Designing a minibinder against a Cytophagales sigma-70 factor

A phenylalanine, its aromatic ring projecting from a helix, is the landmark of this site on the RNA polymerase sigma-70 factor from Cytophagales. The binder is a helical miniprotein of 69 residues. All the structures here are computer models, and the binding effects are predicted from them rather than measured.

Target sequence: MLPVMKEKLVETIGALQQDSVAAFELLYKSYEARLFAFSYKLVQDKEEAAEVVQEVFIKLWEKRHFLDPEQNFDGYLFQIARNLVYNKARRRVYEFAFNKYLAEQEVYATATEDAMAFEEISRLLEEVYNTLPPVRKKVFMMSRIEGLSNSEIAAQLNTSSSNIENHINKAIKAIKEKFKTYEIIYVLLLLHAAQYATSASCQI

Starting binder: PSEEYKFLKKISLDVGRKILENTDKPRTRDTTKIIVDMVEDEDTTLEELIIYFAILVVAESIVMYRLSQ

This is the structural model for those sequences.
């Protein structure tokens, strides 16, 4: 309704950089409703959405001296909001996993351990690929890696789209079953998610 | 589906898209596409979705680390 105009926005950001509380309050009033609506659509919880808005403006105040008034300020604020929502999602994942798997595991991970865990997942996928019937492997690769539609694959292989869909569904099921049998990978991934959630509080 | 499921699914897809936009490594891209497919599968359970989200977070960390070098 009464948004800060572009010229006035640059002036207001400049005043914020000079520690103006009035500029801070004006920016808060100008963006509060939009940031709340954005956050609420993603977290679907009024208290959490309000927390995101508050955290965005705390971050803005802390970083006010590093802002460029000529750059996309709207994009900057909403990127902070998006990152905070991602962190809430990671914390929810951790809380659920912790309650389900108990917290007896050491919570340490490094970039090297992350790369090793992801490489193991890639190796598992390759293992599944190599166990699929040749036609199913071909269909799955055409669909998921090459990006062909079911109808395009069906035409090239002279078969029906519903047969192609059946091959894809069975390939997905095989992958899911393989993941169920690798419980240690679950634990390693959950430990990484827990480590990331606890250490990510300082990152934006 | 629960609100927790809907939220986690949406965030997982967003992380997957970020990975795909920022990686030039074929193996990372291919693996990410497959995990996203499993997130999108309507038969995916909440327990499975948690695992897929964790995988995507690890992949995102690797991609962002490589971009920072």

Each variant is built on and compared with the reference, meaning the best design so far. Initially that is the starting binder, which cannot be placed reliably on the target.

1. Leucine goes in place of Ile34 in the binder's second helix, where the original residue has no dependable contacts. Relative to the reference, the predicted association is essentially unaltered. The pose stays uncertain, so there is no structural explanation to offer.

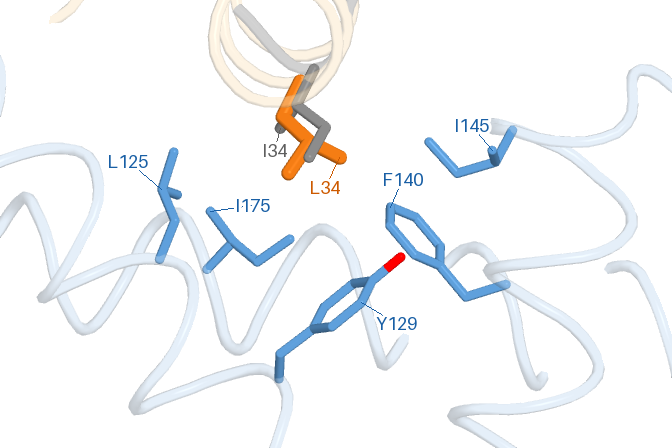
Leucine in place of Ile34, with target Leu125, Tyr129 and Phe140; close-ups show the old side chain in gray, the new in orange and target residues in blue. Here and below, any dashes link polar atoms that lie close in one sampled model; the description keeps to bonds found in a majority of the models.

2. The binder's third helix takes methionine in place of Ala54 and phenylalanine in place of Val58, neither of which has a known partner. Once these substitutions are made, the modelled interaction stays about level. The added hydrophobic bulk yields no settled pose.

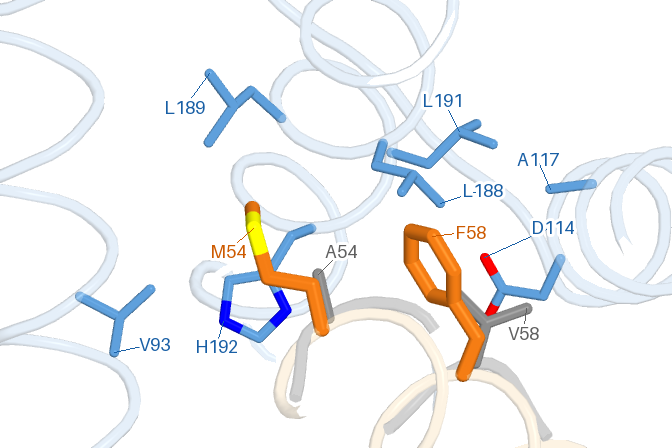
Methionine in place of Ala54 and phenylalanine in place of Val58, with target Val93, Asp114 and Leu189.

3. Lysines go in place of binder Glu4 and Glu48, and leucine in place of Ala54, all without assignable contacts. So, variant versus reference: the variant is predicted to bind more weakly. Its placement is also unresolved. The charge reversals could be responsible, but cannot be separated from the leucine.

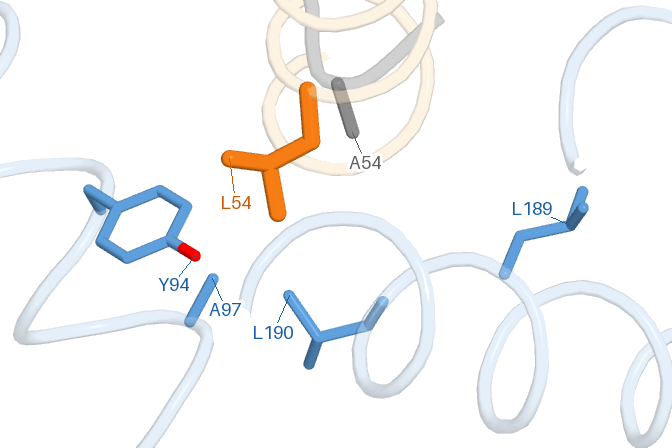
Leucine in place of Ala54, with target Tyr94, Ala97 and Leu190.

4. Phenylalanine goes in place of Asp14, which has no established partner, in the binder's first helix. Swapped into the reference, it leaves expected binding about the same. The ring does lie against target Arg82 and Tyr86, but these contacts bring no evident advantage, and it is not kept.

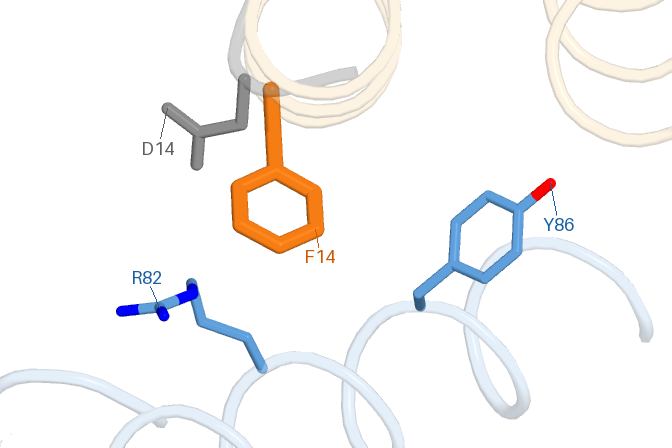
Phenylalanine in place of Asp14, with target Arg82 and Tyr86.

5. Aspartate in place of binder Glu3 shortens a first-helix side chain whose contacts are unknown. The computed consequence for complex formation: no real difference. The charge is conserved, and the pose remains undetermined.

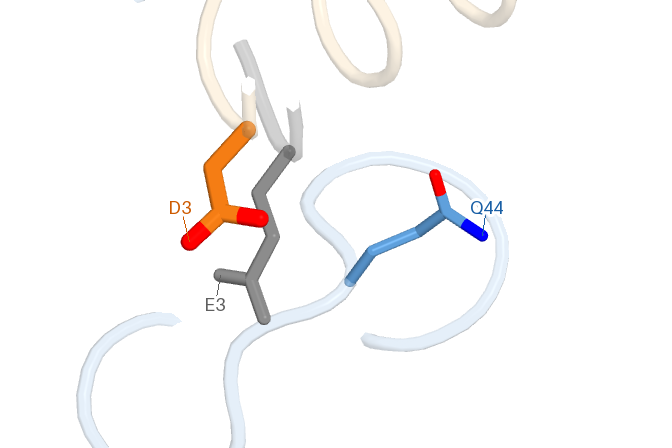
Aspartate in place of Glu3, with target Gln44.

6. The binder takes phenylalanines in place of Ile11 and Arg17 in its first helix, and serine in place of Thr28 in its second. None of the originals has trustworthy contacts. Relative to the reference, predicted association hardly moves, and the extra rings do not produce a clear docking position.

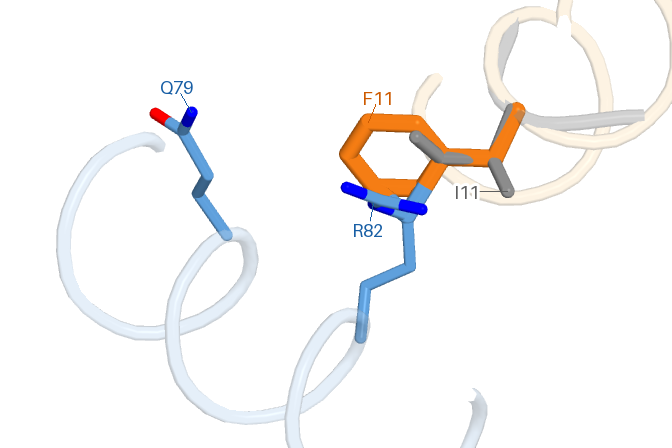
Phenylalanine in place of Ile11, with target Gln79 and Arg82, and the old binder overlaid on the new pose.

7. Glutamate goes in place of Asp37 and leucine in place of Ala59, on the binder's second and third helices, again without defined partners. With both made, the modelled interaction is much as before. No reliable pose emerges, and the starting binder remains the reference.

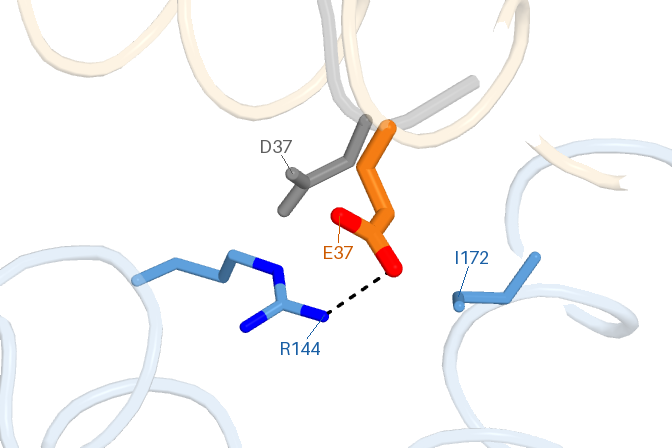
Glutamate in place of Asp37, with target Arg144 and Ile172.

8. Leucine goes in place of Arg27, a second-helix binder residue with no assignable contacts. Set against the reference, this variant is predicted to bind tighter, and it is carried forward. There is now a credible pose, with Leu27 resting on target Ser122. A compact, neutral side chain plausibly fits against this target helix more easily than a long, charged one.

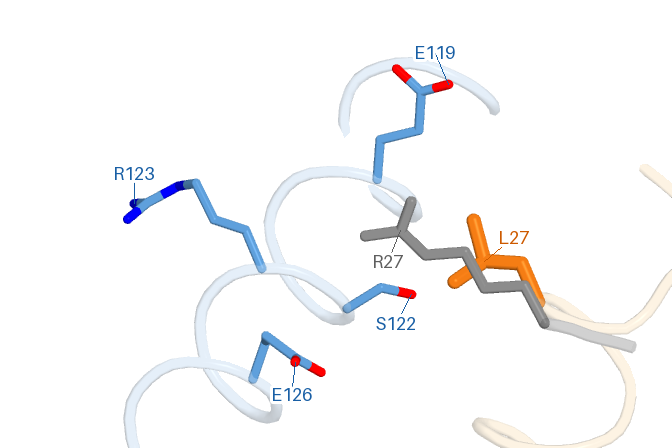
Leucine in place of Arg27, with target Glu119, Ser122, Arg123 and Glu126.

9. Phenylalanine goes in place of Asp30, which sits in the binder's second helix against target Ile145. Introduced into the reference, it impairs predicted binding and is dropped. The ring still meets Ile145, but the pose shifts: binder Phe7 picks up target Leu42, Val85 and Ala89, while binder Glu4 loses target Tyr94 and its salt bridge to Arg90. The cost may lie in that rearrangement.

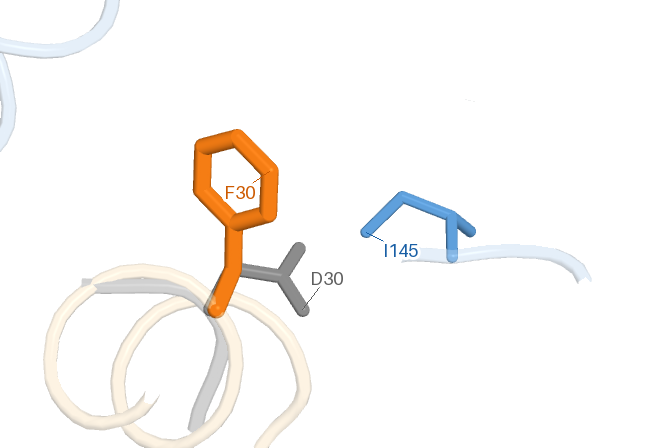
Phenylalanine in place of Asp30, with target Ile145, and the old binder overlaid on the new pose.

10. The binder's third helix takes glutamate in place of Ile50, glutamine in place of Met64 and glutamate in place of Arg66. Ile50 touches target Arg90 and Val93, while the others make no lasting contact. Once these are made, the predicted interaction is greatly strengthened, and this becomes the reference. Glu50 forms a salt bridge with Arg90, while Gln64 and Glu66 still lack regular partners. Elsewhere, binder Thr31 moves from target Leu125 to Ser122, Ile35 meets target Leu125, Asp37 meets target Ile172, and Glu4 gives up Arg90. The new charge pair is the most visible explanation, although no variant isolates it.

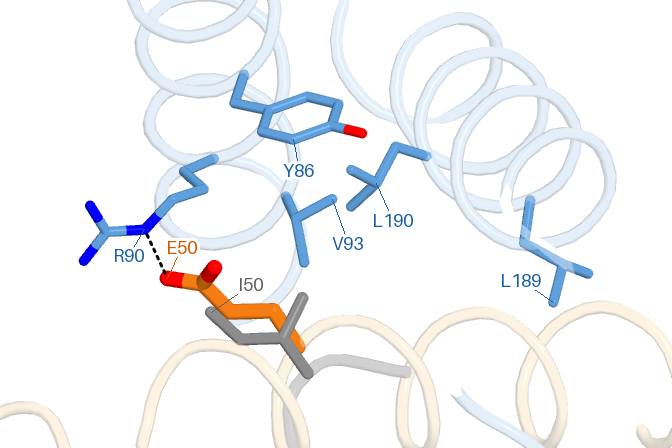
Glutamate in place of Ile50, with target Tyr86, Arg90 and Val93.

11. The binder takes glutamate in place of Asp30, phenylalanine in place of Ile34 and alanine in place of Ile62. Asp30 touches target Ile145; Ile34 nestles among target Leu125, Tyr129 and Phe140; and Ile62, on the third helix, covers target Asp114, Ala115 and Phe118. The predicted consequence for complex formation: a large loss, so the reference stands. The binder no longer docks convincingly. The ring may crowd a spot suited to isoleucine, and alanine probably removes useful packing, but the blame cannot be apportioned.

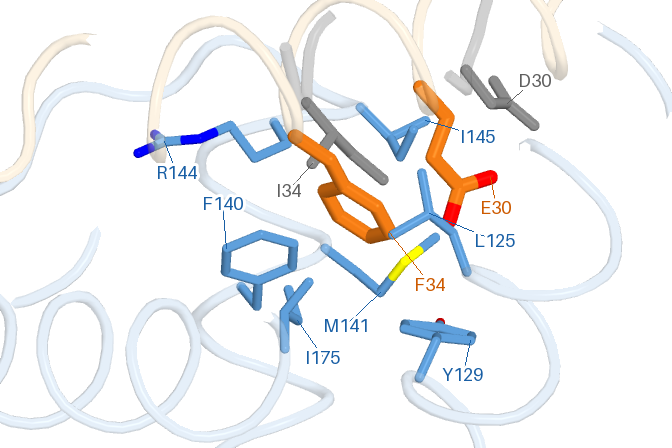
Phenylalanine in place of Ile34 and glutamate in place of Asp30, with target Leu125, Tyr129, Phe140 and Ile145.

12. In the binder's third helix, arginine goes in place of Glu48, which forms a salt bridge with target Lys180. Tryptophan goes in place of Ile55, which contacts target Phe118, Ile121 and Phe179. Relative to the reference, computed association is far weaker, and neither is kept. The pose becomes uncertain. Arginine would bring like charges together and tryptophan may overfill the hydrophobic patch, so either could be responsible.

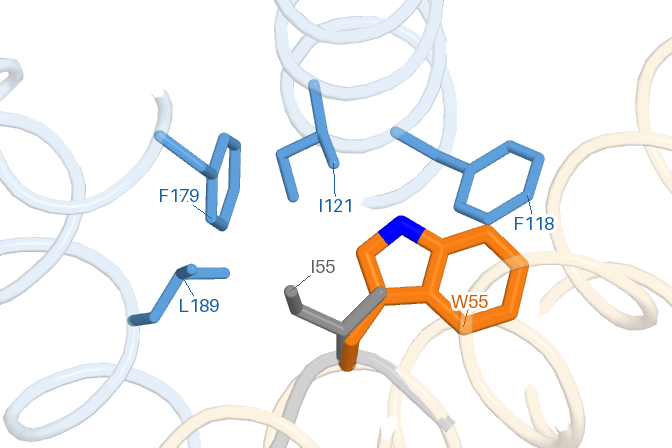
Tryptophan in place of Ile55, overlaid on the earlier design's pose, with target Phe118, Ile121 and Phe179.

13. Leucine goes in place of Met38, which reaches from the binder's second helix to target Lys176 and Phe179. With this substitution made, the modelled interaction is undermined, so methionine stays. Leucine keeps both partners and adds target Ile175. Among the gains and losses nearby, binder Asp37 leaves target Ile172 and binder Asp41 loses its salt bridge to target Lys173. Flexible, unbranched methionine may let its neighbours settle better.

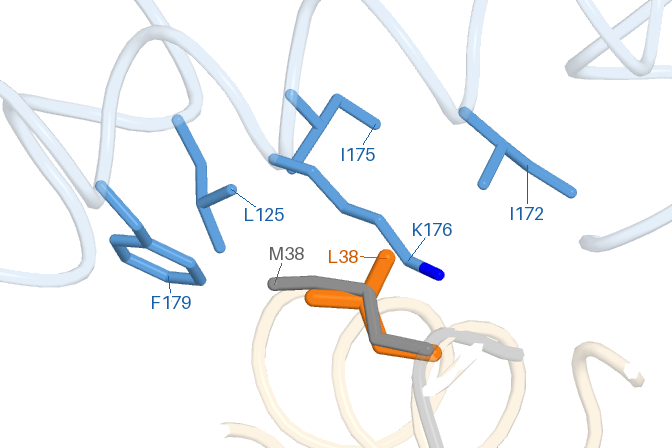
Leucine in place of Met38, with target Ile175, Lys176 and Phe179.

14. The binder takes phenylalanine in place of Asp30, beside target Ile145, and threonine in place of Val58, beside target Asp114. So, variant versus reference: the variant is expected to bind tighter, and both substitutions are carried forward. Phe30 spans target Ile145 and Tyr129, taking over the latter from binder Ile34. Thr58 keeps Asp114 and adds target Leu190, and binder Glu48 gains a salt bridge to target Lys176. Threonine is about valine's size, and its hydroxyl may suit the acidic neighbour. The same phenylalanine fares worse alone in variant 9, but the background has since changed, so threonine cannot simply take the credit.

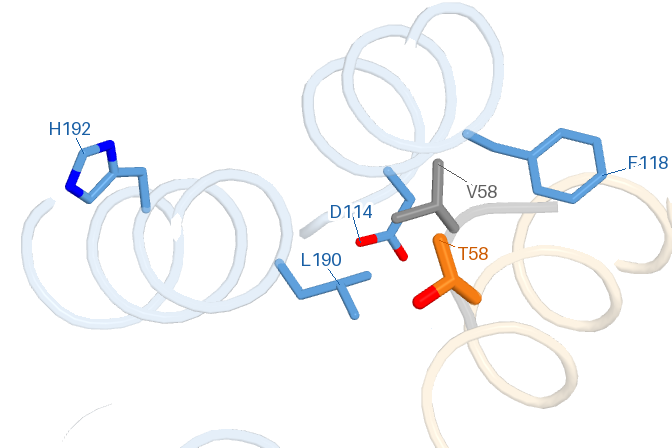
Threonine in place of Val58, with target Asp114, Phe118 and Leu190.

15. Arginine goes in place of binder Thr58, which touches target Asp114 and Leu190. Swapped into the reference, it severely impairs predicted binding and is discarded. Arginine lies along target Asp114, Ala117 and Leu189 and hydrogen bonds to the Leu189 backbone, without a salt bridge to the aspartate. Meanwhile binder Leu8 and Ile11 lose target Tyr94 and Phe98 respectively, and binder Glu47 loses its salt bridge to target Arg90. Accommodating the long side chain probably disturbs the wider interface.

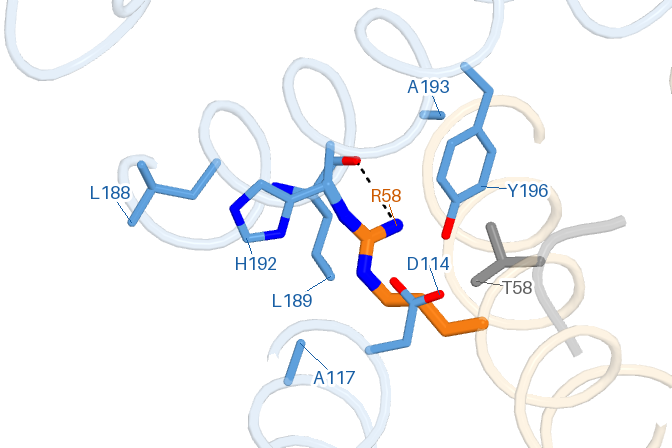
Arginine in place of Thr58, with target Asp114, Ala117 and Leu189.

The best design overall is variant 14, which has a well-defined modelled interface and is predicted to bind far better than the start. It carries Leu27, Phe30, Glu50, Thr58, Gln64 and Glu66.

Final binder: PSEEYKFLKKISLDVGRKILENTDKPLTRFTTKIIVDMVEDEDTTLEELEIYFAILVTAESIVQYELSQ

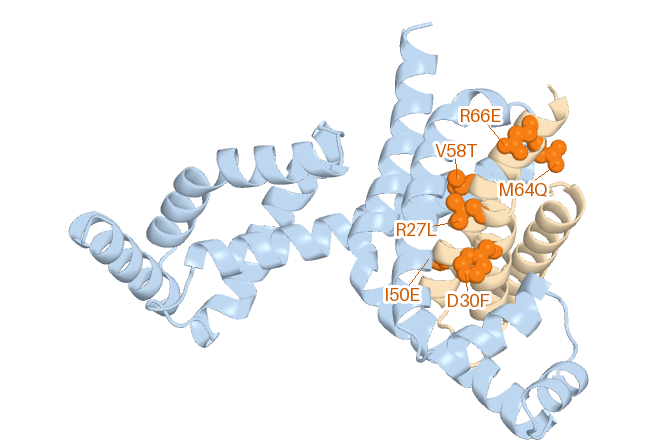
The final complex, with the target in pale blue, the binder in pale orange and side chains that differ from the start as orange spheres.

For this target, the predictions favor a hydrophobic centre built from moderately sized side chains. Binder Ile34 and Ile35 meet target Leu125, Ile55 and Ile62 flank target Phe118, and Met38 reaches target Phe179. Leucine is preferred to arginine at binder position 27, while phenylalanine at 30 appears to depend on context. Binder Phe7, Leu8, Ile11 and Phe53 cover the aromatic strip of target Tyr94, Phe98 and Tyr101.

Around that centre, the models favor acidic side chains facing the target's basic ones: binder Glu47 and Glu50 at Arg90, Asp37 at Arg144, Asp41 and Asp43 at Lys173, and Glu48 at Lys176 and Lys180. Binder position 58 appears to want a small residue such as threonine.

The predictions argue against arginine at binder position 58 and leucine at 38, even though each adds local contacts. More tentatively, because these substitutions come in groups, they also discourage large aromatics at 34 and 55, alanine at 62 and a positive charge at 48.